# Mutational analysis of an antibody Fv designed against SdhE

The target was the FAD assembly factor SdhE from Neisseriales: MSELIDPIEKKRVRWRSRRGLLELDLVLTRFLAERYDQLTPDEFAAYVRILDLPDTEFLELVNGKVETDDVTLAPIVAMLRSV

The starting Fv was: VH: EVQLVESGGGLVQPGGSLRLSCAASGFTVSSYLINWVRQAPGKGLEWVGQISSESRDFTTHYAESVKGRFTISRDDSKNSLYLQMNSLKTEDTAVYYCARWDILHPSKFYWGQGTTVTVSS VL: DIVMTQTPLSLSVTPGQPASISCKSSQSLLSSLGLTYLNWVLQKPGQSPQRLIYEVSNRASGVPDRFSGSGSGTDFTLKISRVEAEDVGVYYCMQDYGYLTFGQGTKLEIK

The predicted pose of the binder on its target:
């Protein structure tokens, strides 16, 4: 069975990626342009979970100032840090 | 250090009201989803309700067993949440906790020490 | 509300022996995104709950490899390959597919 990402969910998550914190929004704008449409279902689900972080913690994660020990988040964190 | 401290528990008669407080320190309470969970004597953990973060517009949700009787509110100036409990029943007798999950560190739940509510004639 | 049902509700285990706890949910915990929102939580005596297993089978940091989780959909199992004295407490399955709900708990004791 193909594990396609629901287009409605992709649109909603794209809207949730606008945070109102300039440095974070610049990173997420690049991520949305460069990597987002190629996410696997597992990577997309991990990204959705990261969107629940407070903005400052999310930015610290992206900037490498905090780390995660959740193995399911590690691949998407690496992507966010590479854009 | 992240801490949560519950207070306001006590003895109350059926049909009465009580307001519990959850004071947070070491983090900004409005930035996180916070749960209320209770544990009746000799029983397991039961979710009571939640309040979402500011990014999710502080929406609240409640377990069916308390819906319409309990209300979660917040006071950002005191970095605190409240659980208003109305129309209390004997089955509401429990230790009440406020708790925060940690998204980045799955092994970390942040719980208070709990506050005891006894609903009895 | 999603109902979580654990069996057994109590275990008494000789140190070094295996233990197994079953959890069933009233509906599938598998999301349309392919994640299964099933956790195992331990509350040791006098302590706050700690997450042992997240997303069915992933051990949380610092959790010994003698703990393992398995299952899919509505049926889940926590296994402890060799019970040690430090494992005493109440084990809960917990779902976060919807609003949180917990199983009834399984009290593990050492003989």

Numbering is sequential along each chain; binder residues are marked VH or VL, and unmarked residues belong to SdhE. In the starting model, VH covered the stretch from Asp52 to Glu57 and reached the acidic loop around Asp69. VL shared that loop and also met the helix bearing Phe44 and Ala45.

All structures and outcomes were computed rather than measured. Each variant was built on and compared with the best design so far, and mutations were kept only where stated.

## VH Ile103Phe

VH Ile103, which rested against Asp52 and Leu53 from CDR-H3, became phenylalanine. This variant was predicted to fall far short of the starting design. It could not be placed reliably on SdhE, perhaps because the ring was too bulky.

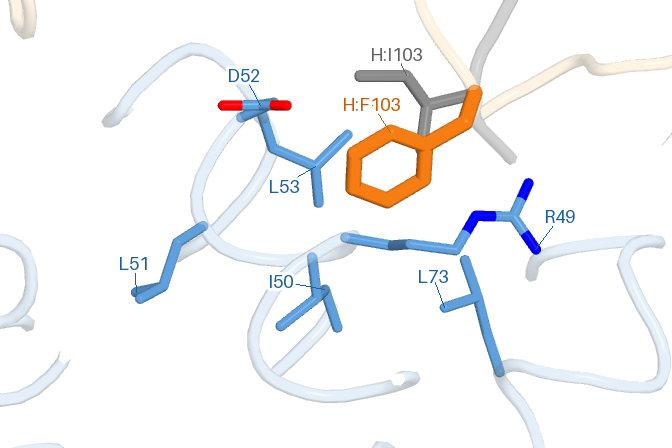
VH Ile103Phe near Asp52 and Leu53, with the old side chain gray, the new one orange and target residues blue. Each close-up shows one of several predicted models, with close polar atoms joined by dashes; some don't hold up in repeat predictions, and the text doesn't count them.

## VH Ser55Arg

VH Ser55, in CDR-H2, had no consistent target contact. In our computational screen, arginine here was predicted to strengthen binding, and it was kept. It lay against Arg19 and hydrogen-bonded to the Leu51 backbone, while VL Asn58 gained contact with Val71. The added reach apparently outweighed repulsion between the arginines.

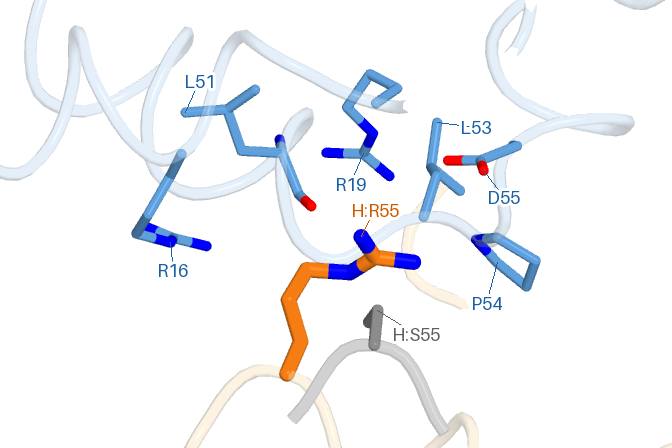
VH Ser55Arg near Arg19, Leu51 and Asp55.

## VH Arg55Leu

Leucine then replaced VH Arg55 beside Arg19 and Leu51. Following this mutation, predicted binding was severely impaired. No dependable binding geometry emerged, suggesting that a shorter, nonpolar side chain suited this charged patch poorly.

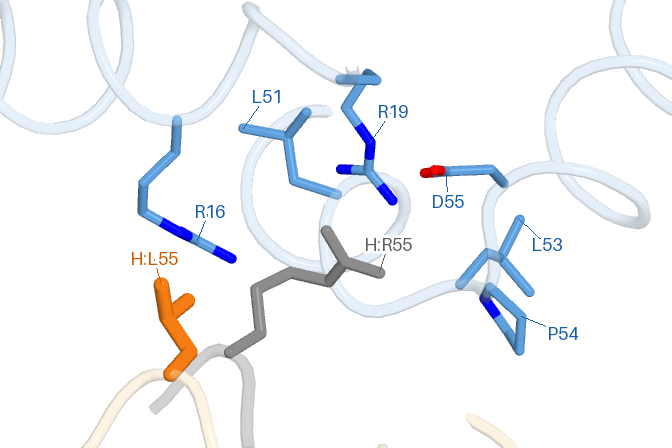
VH Arg55Leu, overlaid on the earlier pose, near Arg19 and Leu51.

## VL Tyr54Arg

The framework residue VL Tyr54, which touched Asp70 and hydrogen-bonded to the Val71 backbone, became arginine. The variant was predicted to underperform the best design so far. Arginine formed a salt bridge with Asp70 and a hydrogen bond with Thr72, but approached Arg49. That repulsion, with contacts lost at VH Arg55 and VL Asn58, probably outweighed the gains.

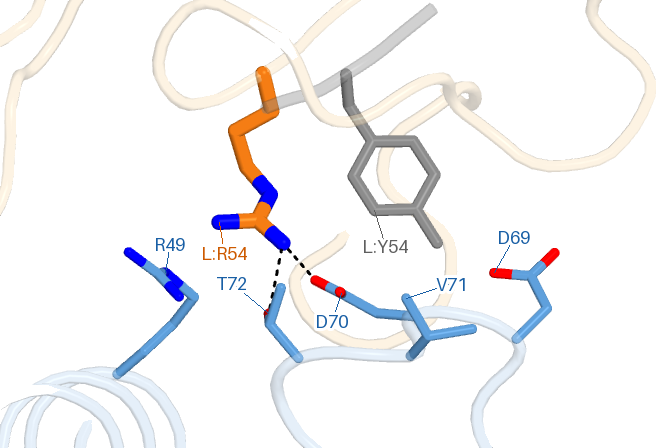
VL Tyr54Arg near Arg49, Asp70 and Thr72.

## VL Leu33Asp

VL Leu33, in CDR-L1, sat against Phe44 and Ala45. In the screen, aspartate here was predicted to weaken binding. Only the Ala45 contact remained, presumably because a short, charged group covered this hydrophobic surface poorly.

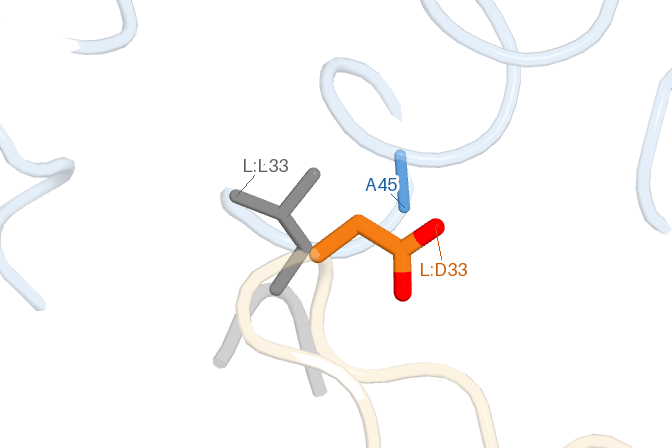
VL Leu33Asp beside Ala45, with the old binder overlaid on the new pose.

## VL Leu33Tyr

The same VL leucine, on Phe44 and Ala45, was next changed to tyrosine. The complex then showed improved predicted binding, and the mutation was carried forward. Tyrosine preserved both contacts and added hydrogen bonds to Glu9 and, backbone to backbone, Asp42. A ring with a polar tip seemed to suit a hydrophobic patch with a charged rim.

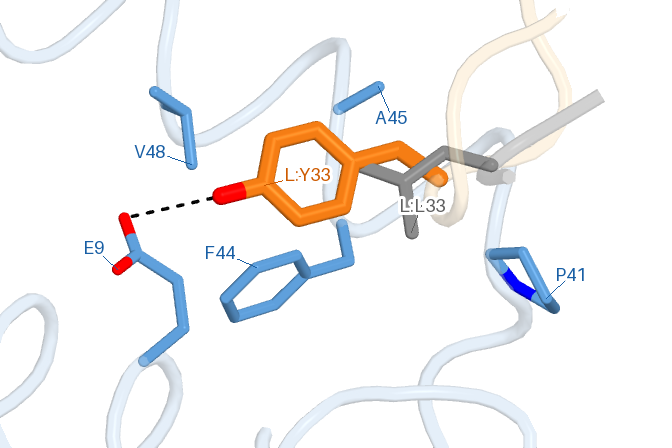
VL Leu33Tyr near Glu9, Phe44 and Ala45.

## VL Leu35Arg

VL Leu35, which touched only Ala45, became arginine. This variant was predicted to outperform the best design so far and replaced it. Still touching Ala45, arginine formed a salt bridge with Asp42 and hydrogen bonds with Thr72 and both residues' backbones. VL Glu55 also paired with Arg49. Linking helix and loop probably compensated for contacts lost at VL Tyr33 and VL Tyr54.

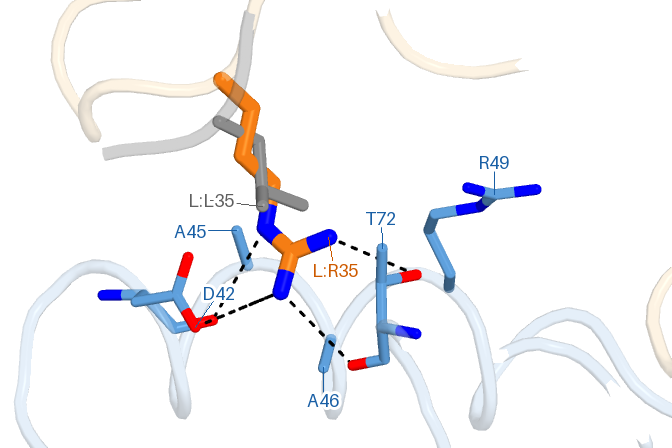
VL Leu35Arg near Asp42, Ala45 and Thr72.

## VH Arg55Trp, VH Ile103His and VH Leu104Asn

Before these mutations, VH Arg55 met Arg19 and now paired with Asp55, VH Ile103 touched Asp52 and Leu53, and VH Leu104 nestled among Leu53, Glu57, Leu61 and Thr68. The screen predicted much weaker binding for the combination. No reliable pose resulted; losing the aliphatic CDR-H3 pair was a plausible cause, though no mutation was isolated.

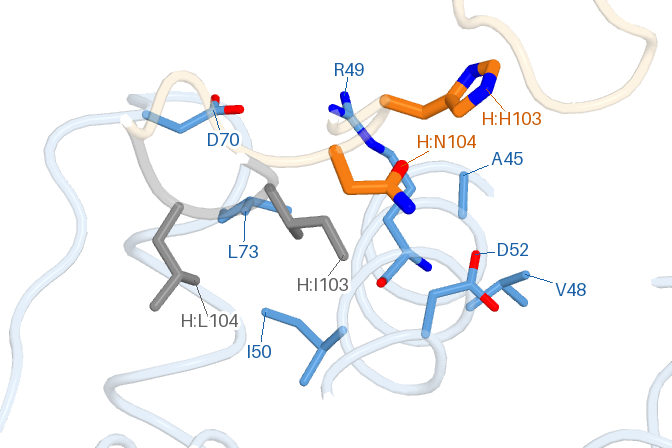
VH Leu104Asn and VH Ile103His, overlaid on the earlier pose, near Arg49 and Asp52.

## VH Ile103Glu, VH Pro106Arg and VL Tyr33Met

This set altered VH Ile103 on Asp52 and Leu53, VH Pro106 on Asp69 and Asp70, and VL Tyr33, by then on Ile5, Pro41 and Phe44. Afterwards, modelled binding was greatly impaired and the Fv's placement uncertain. Glutamate may have been repelled by Asp52, although any of the three could have contributed.

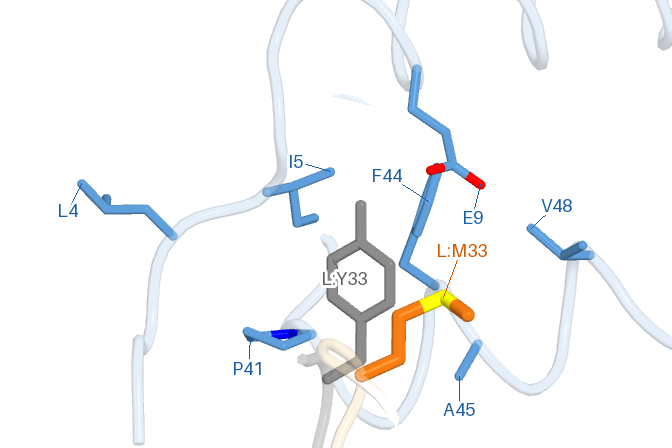
VL Tyr33Met, overlaid on the earlier pose, near Ile5, Pro41 and Phe44.

## VL Asn58Tyr

VL Asn58, which met Val71 from CDR-L2, became tyrosine. The variant was predicted roughly to match the best design so far and was not kept. The ring reached Thr72 as well as Val71, but VL Tyr54 lost its packing against Val71, possibly an even trade.

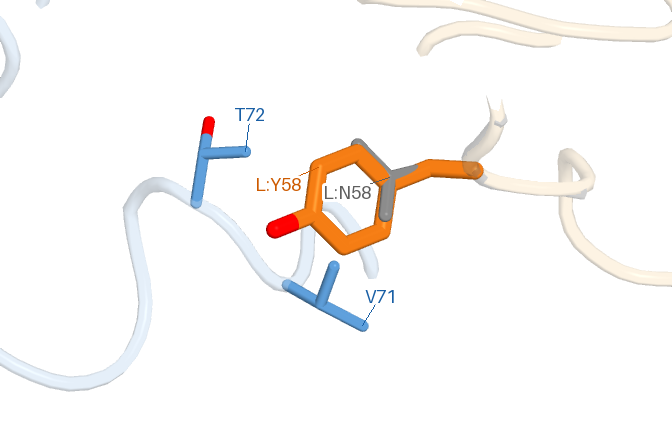
VL Asn58Tyr beside Val71 and Thr72.

## VH His105Lys, VH Pro106Val and VL Arg35Asn

VH His105 had engaged the Glu67 backbone and Asp69, VH Pro106 had covered Asp69 and Asp70, and VL Arg35 had linked Asp42 to Thr72. In the screen, replacing all three was predicted to weaken binding sharply. Valine still contacted both loop aspartates, but lysine only grazed Asp69 and asparagine scarcely reached Ala45. The lost polar bonds offered a likely collective explanation.

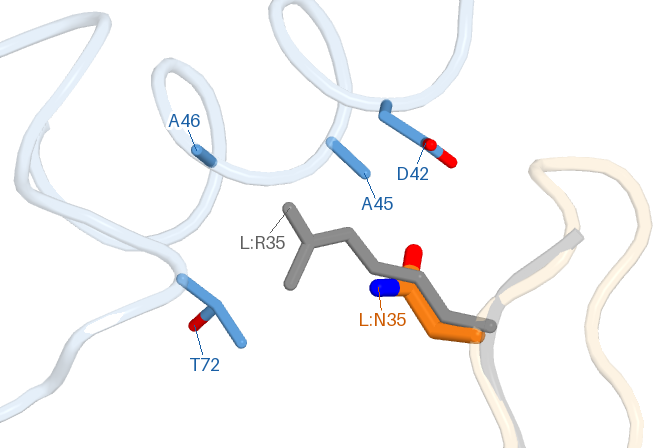
VL Arg35Asn near Asp42, Ala45 and Thr72.

## VH Ser31Asp, VH Trp101Gly and VH Phe109Trp

Of the residues replaced here, only VH Ser31, on Pro54, consistently touched SdhE. Following the mutations, predicted binding improved, and all three were kept. Aspartate stayed on Pro54 and the other two still lacked stable contacts, while VL Tyr33 gained packing against Glu9 and a hydrogen bond to the Asp6 backbone. The benefit may have been indirect and could not be assigned to one mutation.

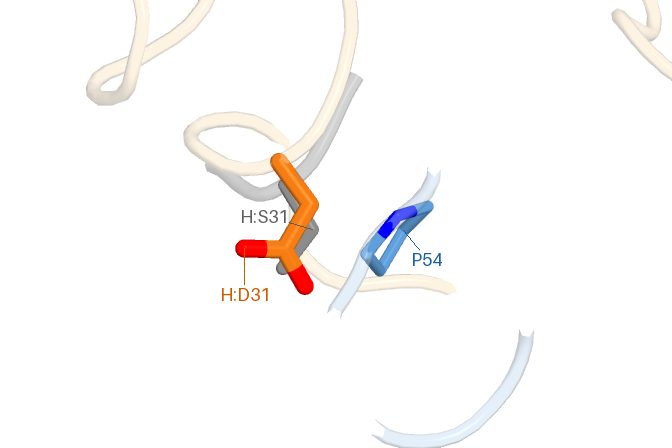
VH Ser31Asp beside Pro54.

## VH Asp31Ile

VH Asp31, resting on Pro54, became isoleucine. This substitution was predicted to trail the best design so far. The Pro54 contact persisted, but VL Tyr33 lost its hydrogen bonds and VH His105 its packing against Asp69, hinting at a shift of the whole Fv.

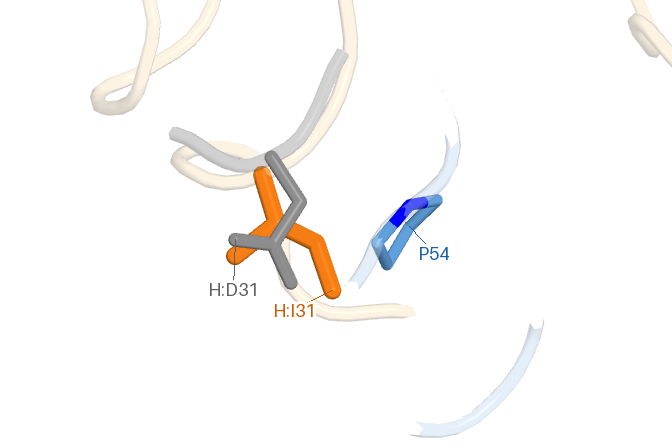
VH Asp31Ile beside Pro54.

## VH Pro106Asn

VH Pro106 now lay against Asp70. The screen predicted that asparagine here would weaken binding. Although it hydrogen-bonded to Asp70 and, through its backbone, Asp69, proline's packing and rigidity may have mattered more.

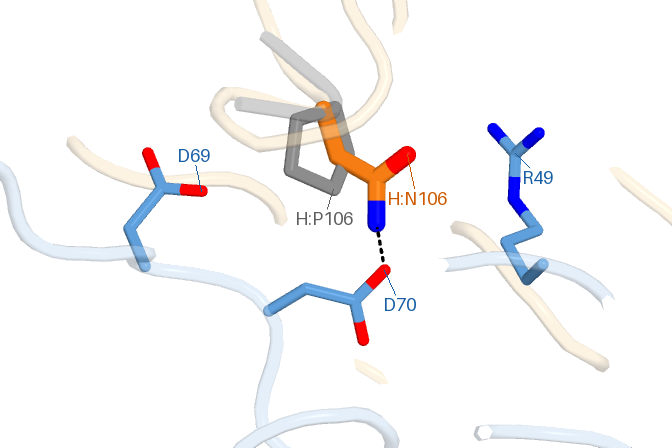
VH Pro106Asn near Asp69 and Asp70.

## VH Ile103Thr

VH Ile103, now touching Arg49, Asp52 and Leu53, became threonine. Following this change, the complex showed poorer predicted binding. Only the Leu53 contact survived, suggesting that the smaller, polar residue underfilled the site.

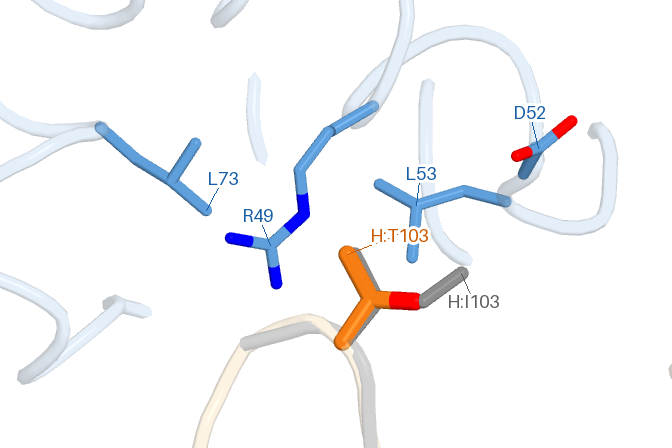
VH Ile103Thr near Arg49, Asp52 and Leu53.

## VL Arg35Gln, VL Tyr37Phe and VL Asn58Ser

Beforehand, VL Arg35 bridged Asp42 and Thr72 across Ala45 and Ala46, VL Tyr37 brushed Ala45, and VL Asn58 touched Val71. The triple variant was predicted to rank far below the best design so far. Glutamine retained only Ala45, the other two disengaged, and VL Tyr33 exchanged Ile5, Asp6 and Pro41 for Ala45. Losing the arginine bridge plausibly contributed, but was not tested alone.

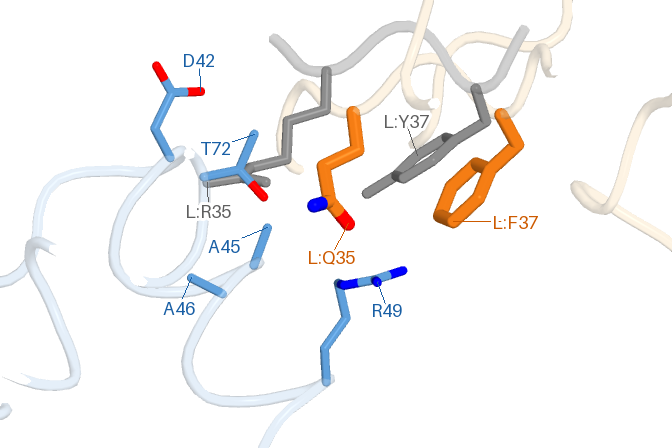
VL Arg35Gln and VL Tyr37Phe near Asp42, Ala45 and Thr72.

## VH Arg55Lys, VL Ser32Asp and VL Tyr33Asp

VH Arg55 had contacted Arg19 and Asp55, VL Ser32 had no regular partner, and VL Tyr33 had spanned Ile5, Asp6, Glu9, Pro41 and Phe44. In the screen, this set was predicted to weaken binding. Lysine preserved the Asp55 salt bridge, VL Asp32 remained unengaged, and VL Asp33 touched only Ala45. Removal of the ring was a likely factor, consistent with the earlier aspartate at that position.

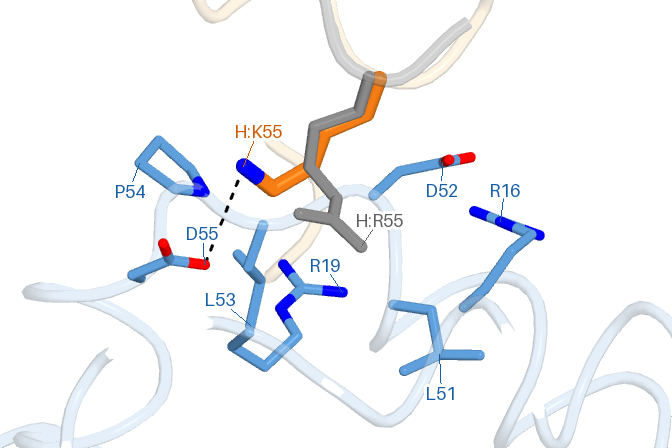
VH Arg55Lys near Arg19, Pro54 and Asp55.

## The final design and the preferences of the site

The best design overall, predicted to bind far better than the start, was: VH: EVQLVESGGGLVQPGGSLRLSCAASGFTVSDYLINWVRQAPGKGLEWVGQISSERRDFTTHYAESVKGRFTISRDDSKNSLYLQMNSLKTEDTAVYYCARGDILHPSKWYWGQGTTVTVSS VL: DIVMTQTPLSLSVTPGQPASISCKSSQSLLSSYGRTYLNWVLQKPGQSPQRLIYEVSNRASGVPDRFSGSGSGTDFTLKISRVEAEDVGVYYCMQDYGYLTFGQGTKLEIK

It carried Ser31Asp, Ser55Arg, Trp101Gly and Phe109Trp in VH, and Leu33Tyr and Leu35Arg in VL. Its interface was modelled with confidence.

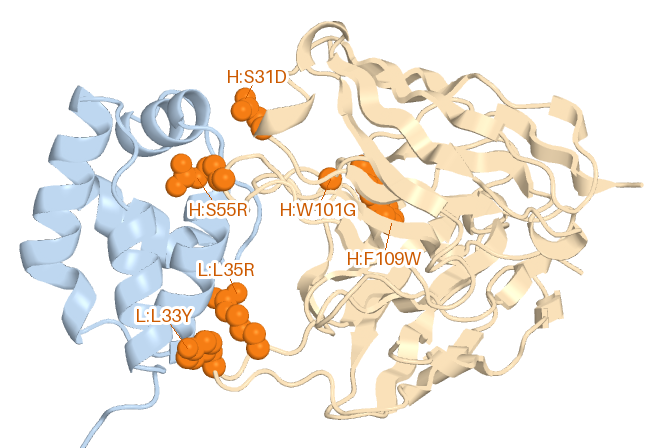
The final complex, with SdhE pale blue, the Fv pale orange and side chains differing from the start as orange spheres.

The predictions favored an aliphatic center, with VH Ile103 and VH Leu104 against Leu53, and VH His105 and VH Pro106 along the acidic loop. Around it, they favored long, positive side chains at VH 55 and VL 35, reaching Asp55 and Asp42 respectively. Tyrosine was preferred at VL 33, between Phe44 and Glu9, and at VL 54, over Asp70 and Val71.

They disfavored phenylalanine or threonine at VH 103, leucine at VH 55, isoleucine at VH 31 and aspartate at VL 33. They also argued against trading existing packing for polar bonds, as with asparagine at VH 106 or arginine at VL 54.